# Mutating a minibinder against a DUF3151 domain-containing protein

The target is a DUF3151 domain-containing protein from Corynebacterium hindlerae.

Target sequence: MQLTPPPVHVPAFNSTDPYQCPGNPEAWALMAEQATDPLVKYAFARTGYHRGLDLLRANGWKGYGPVPASHAPNLGVLKAIAQLALAARAIGEDSEYDRCRALLSDCDNSVVGPLLG

Starting binder sequence: SEEEELRALLRLMRRLARAAKRAARIRDPEERYRYVRRLRKKYTKEDVVRVLWLLSQLADEDPGSAELAEQYAGVRALYDDYRAVEVREARAAR

This is the structural model for those sequences.
């Protein structure tokens, strides 16, 4: 019996183009990062966030436990969570920022600084 | 040993399950916040995660157990309370 939750490892995608891989959370995170309008940025970030959480759950995540950035495909999910935190703050939704930051930290605390600044 | 580690985790599970029931019965949101703040000094969020994982494994092995399902739901609610306290205190520090 394993006594701690195992790290969640999501599969890699073939493309970050959301027309080719709309299920890829990194695709939407990149769209959010490139957008200049805060509401457009928020919309893309929200999409990537939900795609990311769906992907985590599909790969054994129960809402808690490690999602290590050392597994390269996980970084796309972590970026999507981070983009929603940044987009939420940009439109004044500070409680959403705090929730996303806490979630990011629970997944992999080492990326909170690099991804959120 | 692995057996000693499992026994310690089972003791932790019993303590956290009781604490979770107690927290759930506190109706006043401010009183529940203060109670959970005190719990965080005694049991880490990692302790709660370890117990959640153990309960999920036990429930998978005994899917008909209403008791395990109730315990899991209670400790899951406590995990959410821990996160809510964390968020509230982060906002207060700003």

Every structure and binding outcome described here is computed, not measured.

## Step 1: R50E/E61K/R76Q

With R50E/E61K/R76Q, predicted affinity is much lower. In the starting binder, R76 hydrogen-bonds to the backbone of target K62 and rests against G63, while R50 and E61 only graze the target's N-terminal loop. Losing the arginine's grip may matter, but the variant has no reliable pose in which to check.

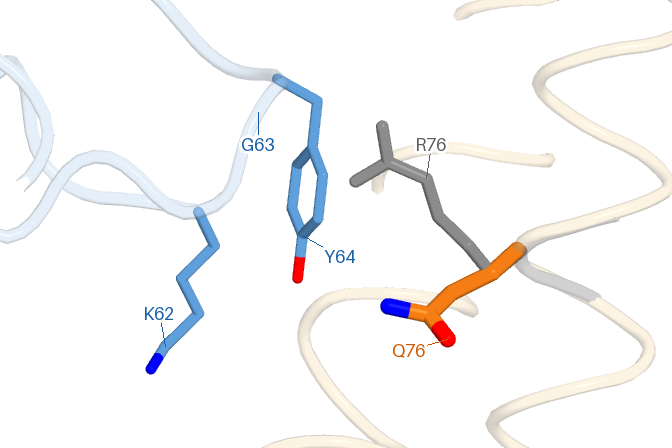
R76Q overlaid on the earlier pose near target K62, G63 and Y64, with the old side chain gray, the new one orange and target residues blue. Each close-up shows one of several predicted models, with close polar atoms joined by dashes; some don't hold up in repeat predictions, and the text doesn't count them.

## Step 2: E2L/L54E/R76F

E2L/L54E/R76F is predicted to be strongly deleterious. Binder E2 and L54 only skim the target's N-terminus, while phenylalanine at 76 cannot donate the side-chain hydrogen bond to target K62. The complex is too uncertain to show which change is responsible.

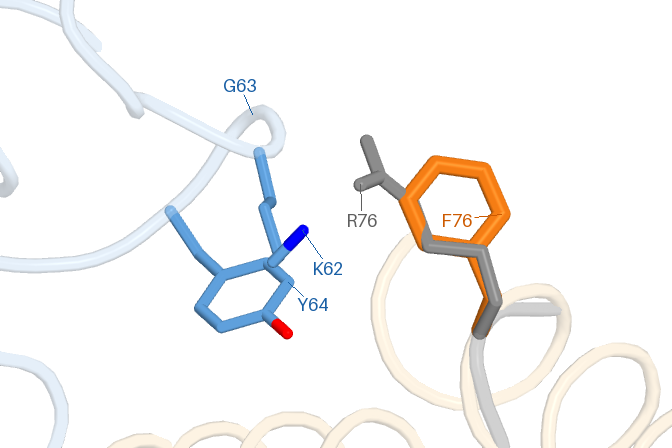
R76F overlaid on the earlier pose beside target K62, G63 and Y64.

## Step 3: V49M/W53L/Y79R

Predicted affinity is lower for V49M/W53L/Y79R. Originally, binder W53 lies along target L3 to P6 and hydrogen-bonds to the backbone of Q2 and T4, while V49 and Y79 touch target Y64. The variant docks differently, with all three new residues near target P114, suggesting that the original site depends on at least one of the replaced side chains.

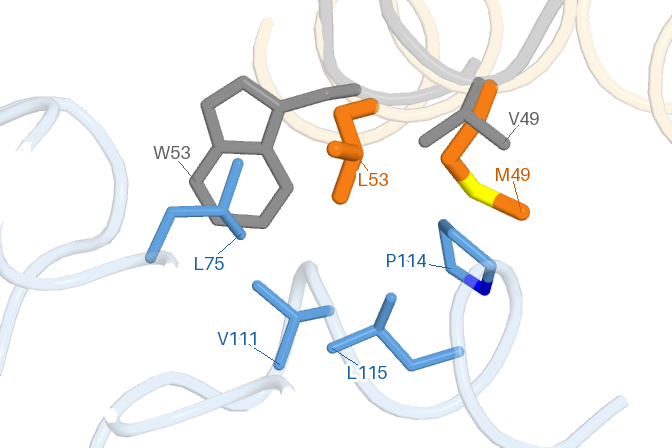
W53L and V49M near target L75, V111, P114 and L115, with the old binder overlaid on the new pose.

## Step 4: L9M/E61G

L9M/E61G is predicted to be neutral. Methionine, also hydrophobic, takes over leucine's contact with target L3, and glycine gives up only a faint touch on target M1. Binder R50 settles against target T4, but the starting design stays in place.

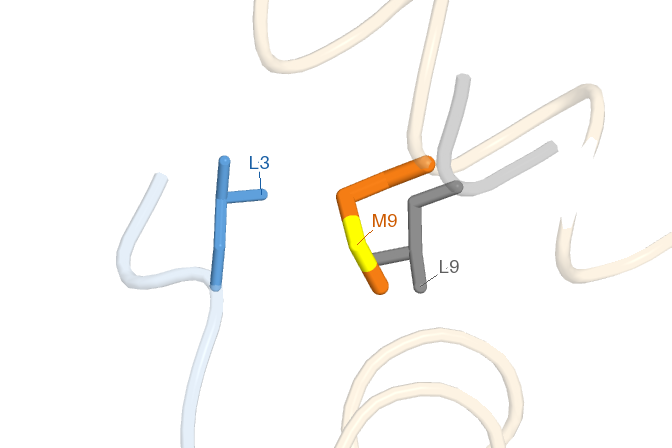
L9M beside target L3.

## Step 5: E61R/R76D

For E61R/R76D, predicted affinity is far lower, and no dependable pose emerges. Since binder position 61 tolerates glycine, suspicion falls on 76, where a short, acidic aspartate cannot donate a hydrogen bond to the backbone of target K62. An effect of the new arginine is not excluded.

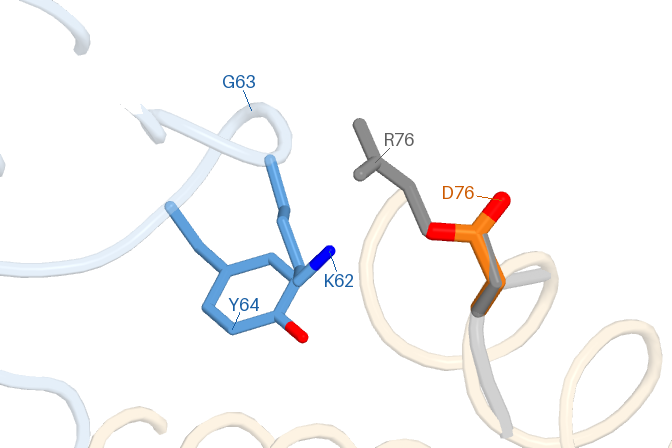
R76D overlaid on the earlier pose near target K62, G63 and Y64.

## Step 6: V49I/E61K/Y79T

V49I/E61K/Y79T is predicted to be highly deleterious. Binder I49 keeps the contacts with target P5 and Y64, and position 61 remains peripheral. The clearest loss is at 79, where tyrosine leans on target Y64 and hydrogen-bonds to D106, but the small threonine reaches neither. Binder S56 also slips off target K62.

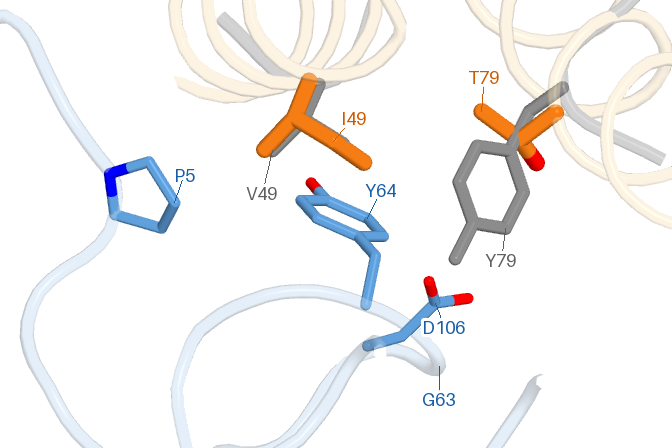
V49I and Y79T with target P5, G63, Y64 and D106.

## Step 7: K45N

K45N alone makes predicted affinity much lower. The lysine, on the binder's third helix, forms a salt bridge with target D106. Asparagine is shorter and uncharged and makes no lasting contact, and binder S56 loses target K62 as well. This charge pair appears to be an anchor.

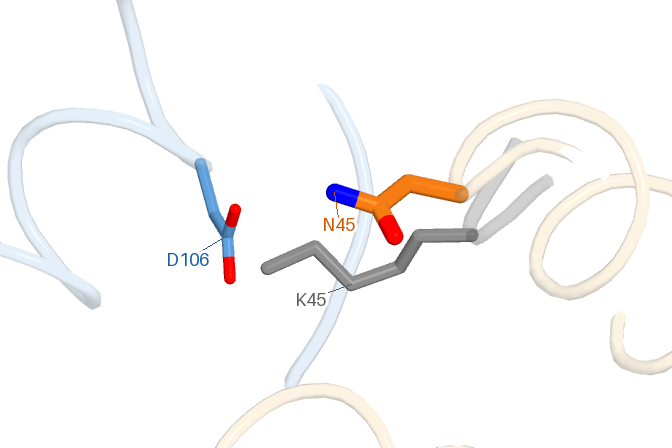
K45N near target D106.

## Step 8: R91Q

The prediction for R91Q is neutral. A salt bridge to target D98 gives way to a contact with S95. Binder R94 also pairs with D98 in the starting design, which may make this bridge dispensable. The mutation is not kept.

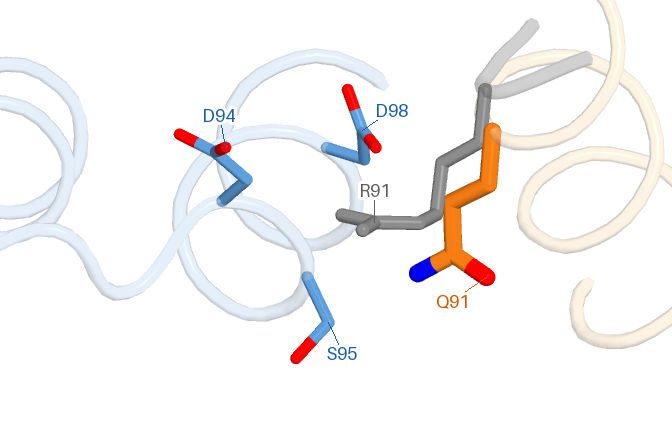
R91Q alongside target D94, S95 and D98.

## Step 9: S56Y

S56Y is predicted to be beneficial. Serine merely touches target K62, whereas tyrosine both lies against it and hydrogen-bonds to it, a good match for a lysine's greasy stem and polar tip.

The surroundings adjust too. Binder L54 meets target M1, binder Q57 bonds to the backbone of target Q2, and binder Y72 bonds to target Y64. Binder W53 loses target L3, and R76 loses its bond to K62. This becomes the best design so far.

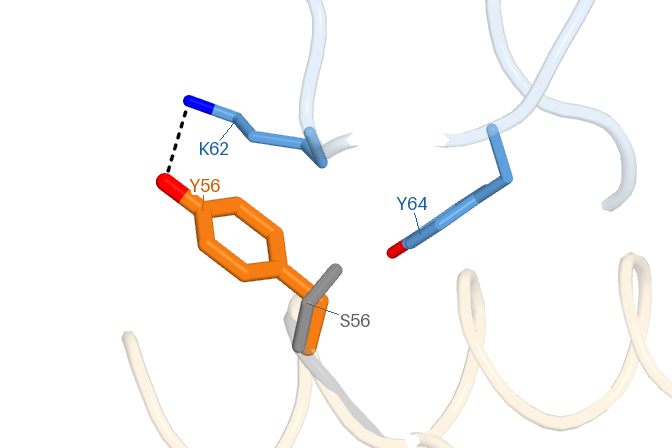
S56Y next to target K62 and Y64.

## Step 10: L6Y/L54D/R76K

Against that design, predicted affinity is far lower with L6Y/L54D/R76K. Binder L6 and R76 make only marginal contacts beforehand, while L54 sits against target M1. Placing a charged aspartate beside that methionine could be costly, but without a trustworthy pose the three effects cannot be separated.

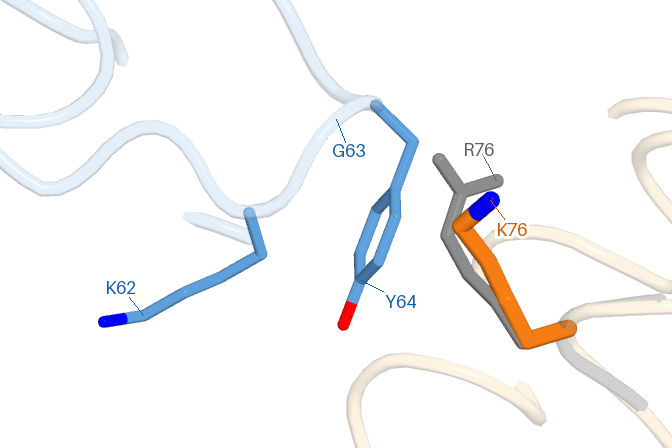
R76K overlaid on the earlier pose by target K62, G63 and Y64.

## Step 11: K45R/L58I/V87F

K45R/L58I/V87F is predicted to be strongly deleterious. Binder R45 retains the salt bridge to target D106, and F87 still touches D98. However, I58 nearly lets go of target M1, and binder Y72 loses its bond to Y64, although R76 regains its bond to K62. These modest shifts do not explain so large a drop.

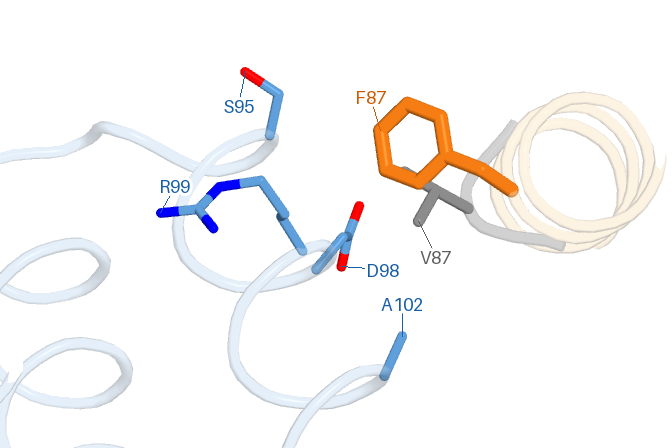
V87F among target S95, D98, R99 and A102.

## Step 12: L9I/R50S

Predicted affinity is essentially unchanged by L9I/R50S. Isoleucine maintains the contact with target L3, and serine replaces arginine's glancing touch with a hydrogen bond to the L3 backbone. That bond may simply replace one to water. Neither mutation is carried forward.

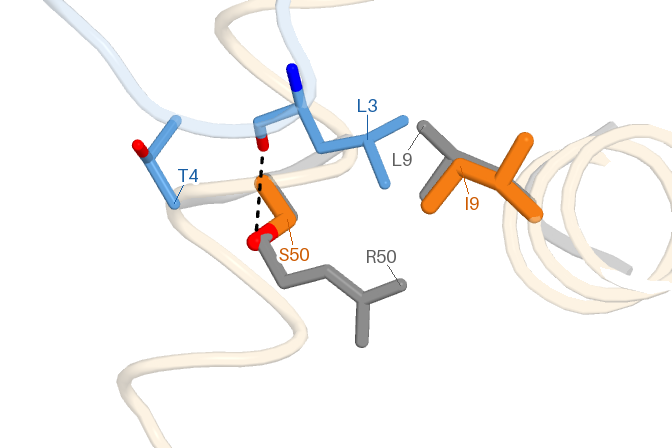
R50S and L9I near target L3 and T4.

## Step 13: L6I/L10K/T44S

With L6I/L10K/T44S, predicted affinity is higher. Binder position 6, on the first helix, goes from brushing target L3 to nestling against M1. Positions 10 and 44 have no persistent target contact before or after, so any contribution is probably indirect. No single mutation can take the credit, and all three join the best design so far.

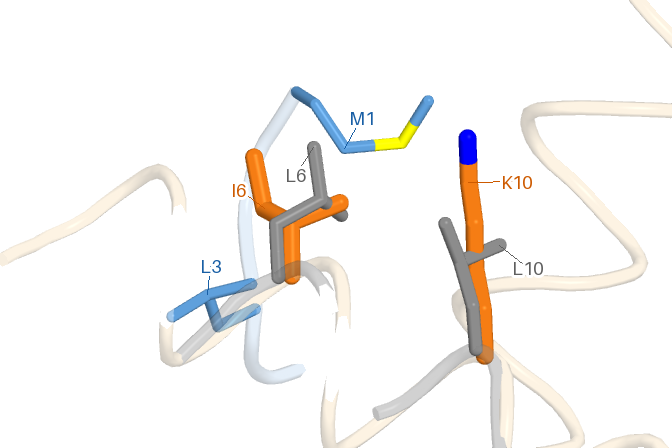
L6I and L10K with target M1 and L3.

## Step 14: W53F/L54I

W53F/L54I is predicted to be severely deleterious, and the binder can no longer be placed reliably. Binder W53 spans target Q2, T4, P5 and P6 and hydrogen-bonds to that loop's backbone. Phenylalanine is smaller and lacks the indole NH, a plausible cause, although isoleucine may also disturb position 54's fit against target M1.

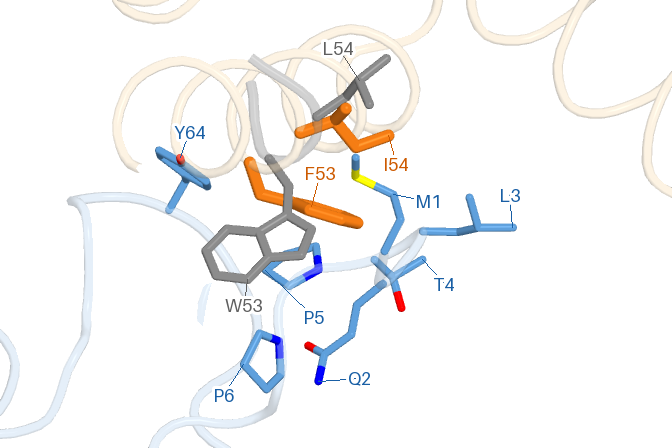
W53F and L54I overlaid on the earlier pose, with target M1 to P6 and Y64.

## Step 15: E86D

E86D is predicted to be neutral. The shorter side chain withdraws a negative charge from the vicinity of target D106 and makes no stable contact of its own. Any repulsion was apparently mild, and the glutamate stays.

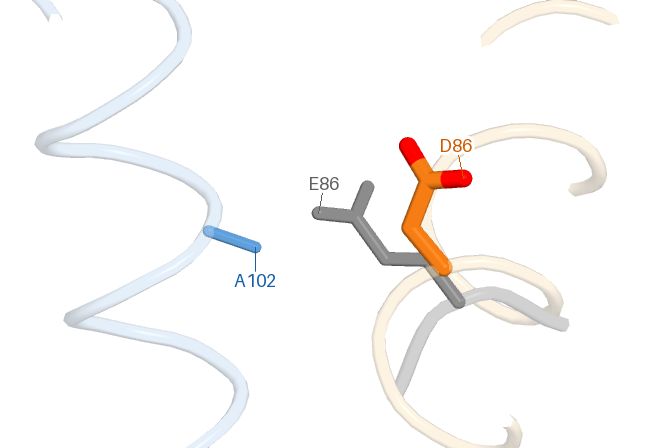
E86D near target A102.

## Step 16: R76K/Y79L

Predicted affinity is higher for R76K/Y79L. Lysine keeps the contact with target Y64 and restores the hydrogen bond to the backbone of K62. Leucine also stays against Y64 but gives up tyrosine's bond to D106. Meanwhile, binder R83 gains a bond to the backbone of target G63 and loses contact with L103.

Set beside step 6, this suggests that hydrophobic reach matters more at 79 than a hydroxyl, and that K76 alone is unlikely to explain step 10. The pair enters the best design so far, with their separate contributions unknown.

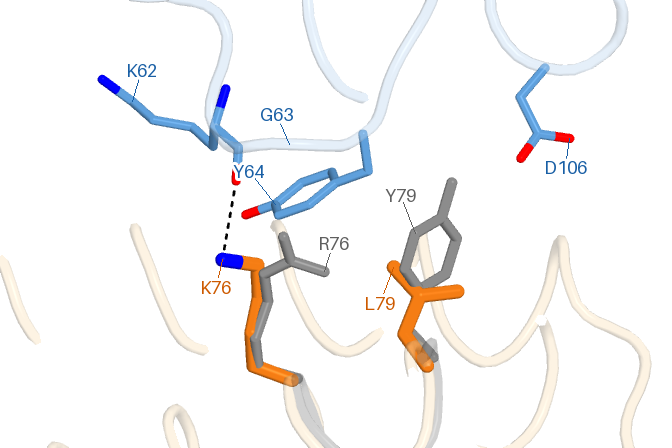
R76K and Y79L with target K62, G63, Y64 and D106.

## Step 17: V87A

V87A is predicted to be strongly deleterious. Valine, on the binder's fourth helix, fits against target D98 and R99, which alanine cannot reach. The pose shifts and binder K76 loses target Y64, so this small hydrophobic contact seems to steady the wider interface.

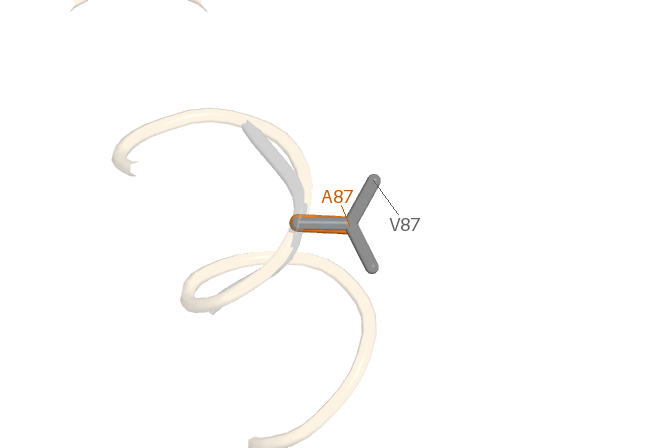
V87A, with the old binder overlaid on the new pose and no target residue close enough to draw.

## Step 18: Y56E

Y56E gives lower predicted affinity. Glutamate might seem a natural partner for target K62, yet it forms no salt bridge. It touches the lysine and hydrogen-bonds to target Y64 instead, while binder V49 loses target P5. Tyrosine's ring and reach appear to suit this spot better than a negative charge.

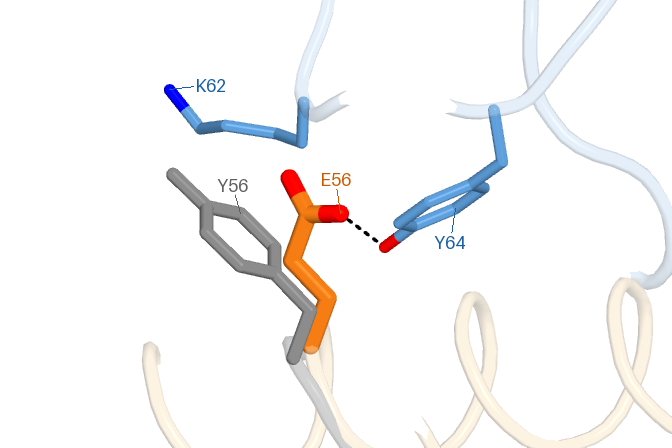
Y56E beside target K62 and Y64.

## Step 19: L52V

L52V is predicted to be deleterious. Valine still touches target Y64, and binder W53 now does too, but the hydrogen bonds from binder Y56 to target K62 and from binder Y72 to target Y64 disappear. The longer leucine probably holds this target loop where its partners can reach it.

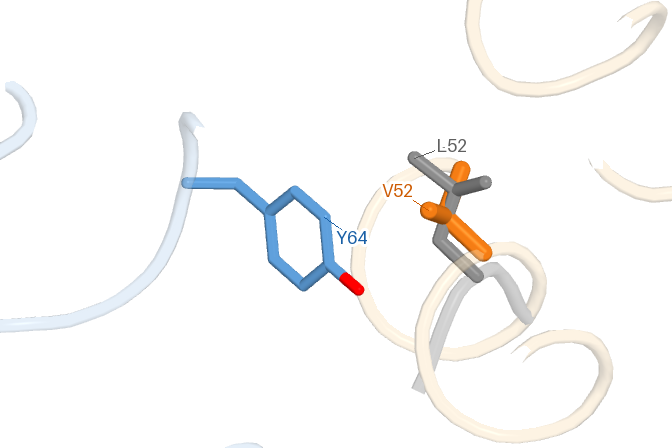
L52V against target Y64.

## The final design

The best design overall comes from step 16 and carries L6I/L10K/T44S/S56Y/R76K/Y79L. Its predicted affinity is much higher than the starting binder's, and its interface is modelled with confidence.

Final binder sequence: SEEEEIRALKRLMRRLARAAKRAARIRDPEERYRYVRRLRKKYSKEDVVRVLWLLYQLADEDPGSAELAEQYAGVKALLDDYRAVEVREARAAR

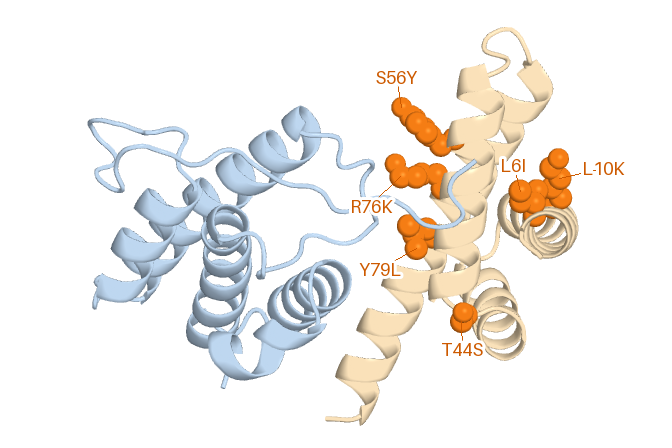
The final complex, with the target pale blue, the binder pale orange and side chains that differ from the start as orange spheres.

## What this target wants

Along the target's N-terminal loop, the predictions favor tryptophan at binder position 53, which offers both a broad ring and backbone hydrogen bonding. Leucines at 54 and 58 cover target M1, with binder Q57 bonding to the backbone of Q2.

Around target K62 to Y64, they favor hydrophobic support from binder V49, L52 and L79, framed by hydrogen bonds from Y56, Y72 and K76. Tyrosine beats serine and glutamate at 56, and leucine beats valine at 52. Position 76 seems to want a long, positive hydrogen-bond donor, though it was never changed alone.

On the target's helical side, the favored design pairs binder K45 and R83 with D106, pairs R94 with D98, and sets V87 against D98 and R99. Binder positions 9, 50, 61, 86 and 91 tolerate at least some substitutions.

The clearest predicted penalties come from swapping K45 for asparagine, shrinking L52 or V87, and making 56 acidic. Replacing W53, or putting an acid at 54 or 76, also looks risky, although that evidence comes only from combined mutations.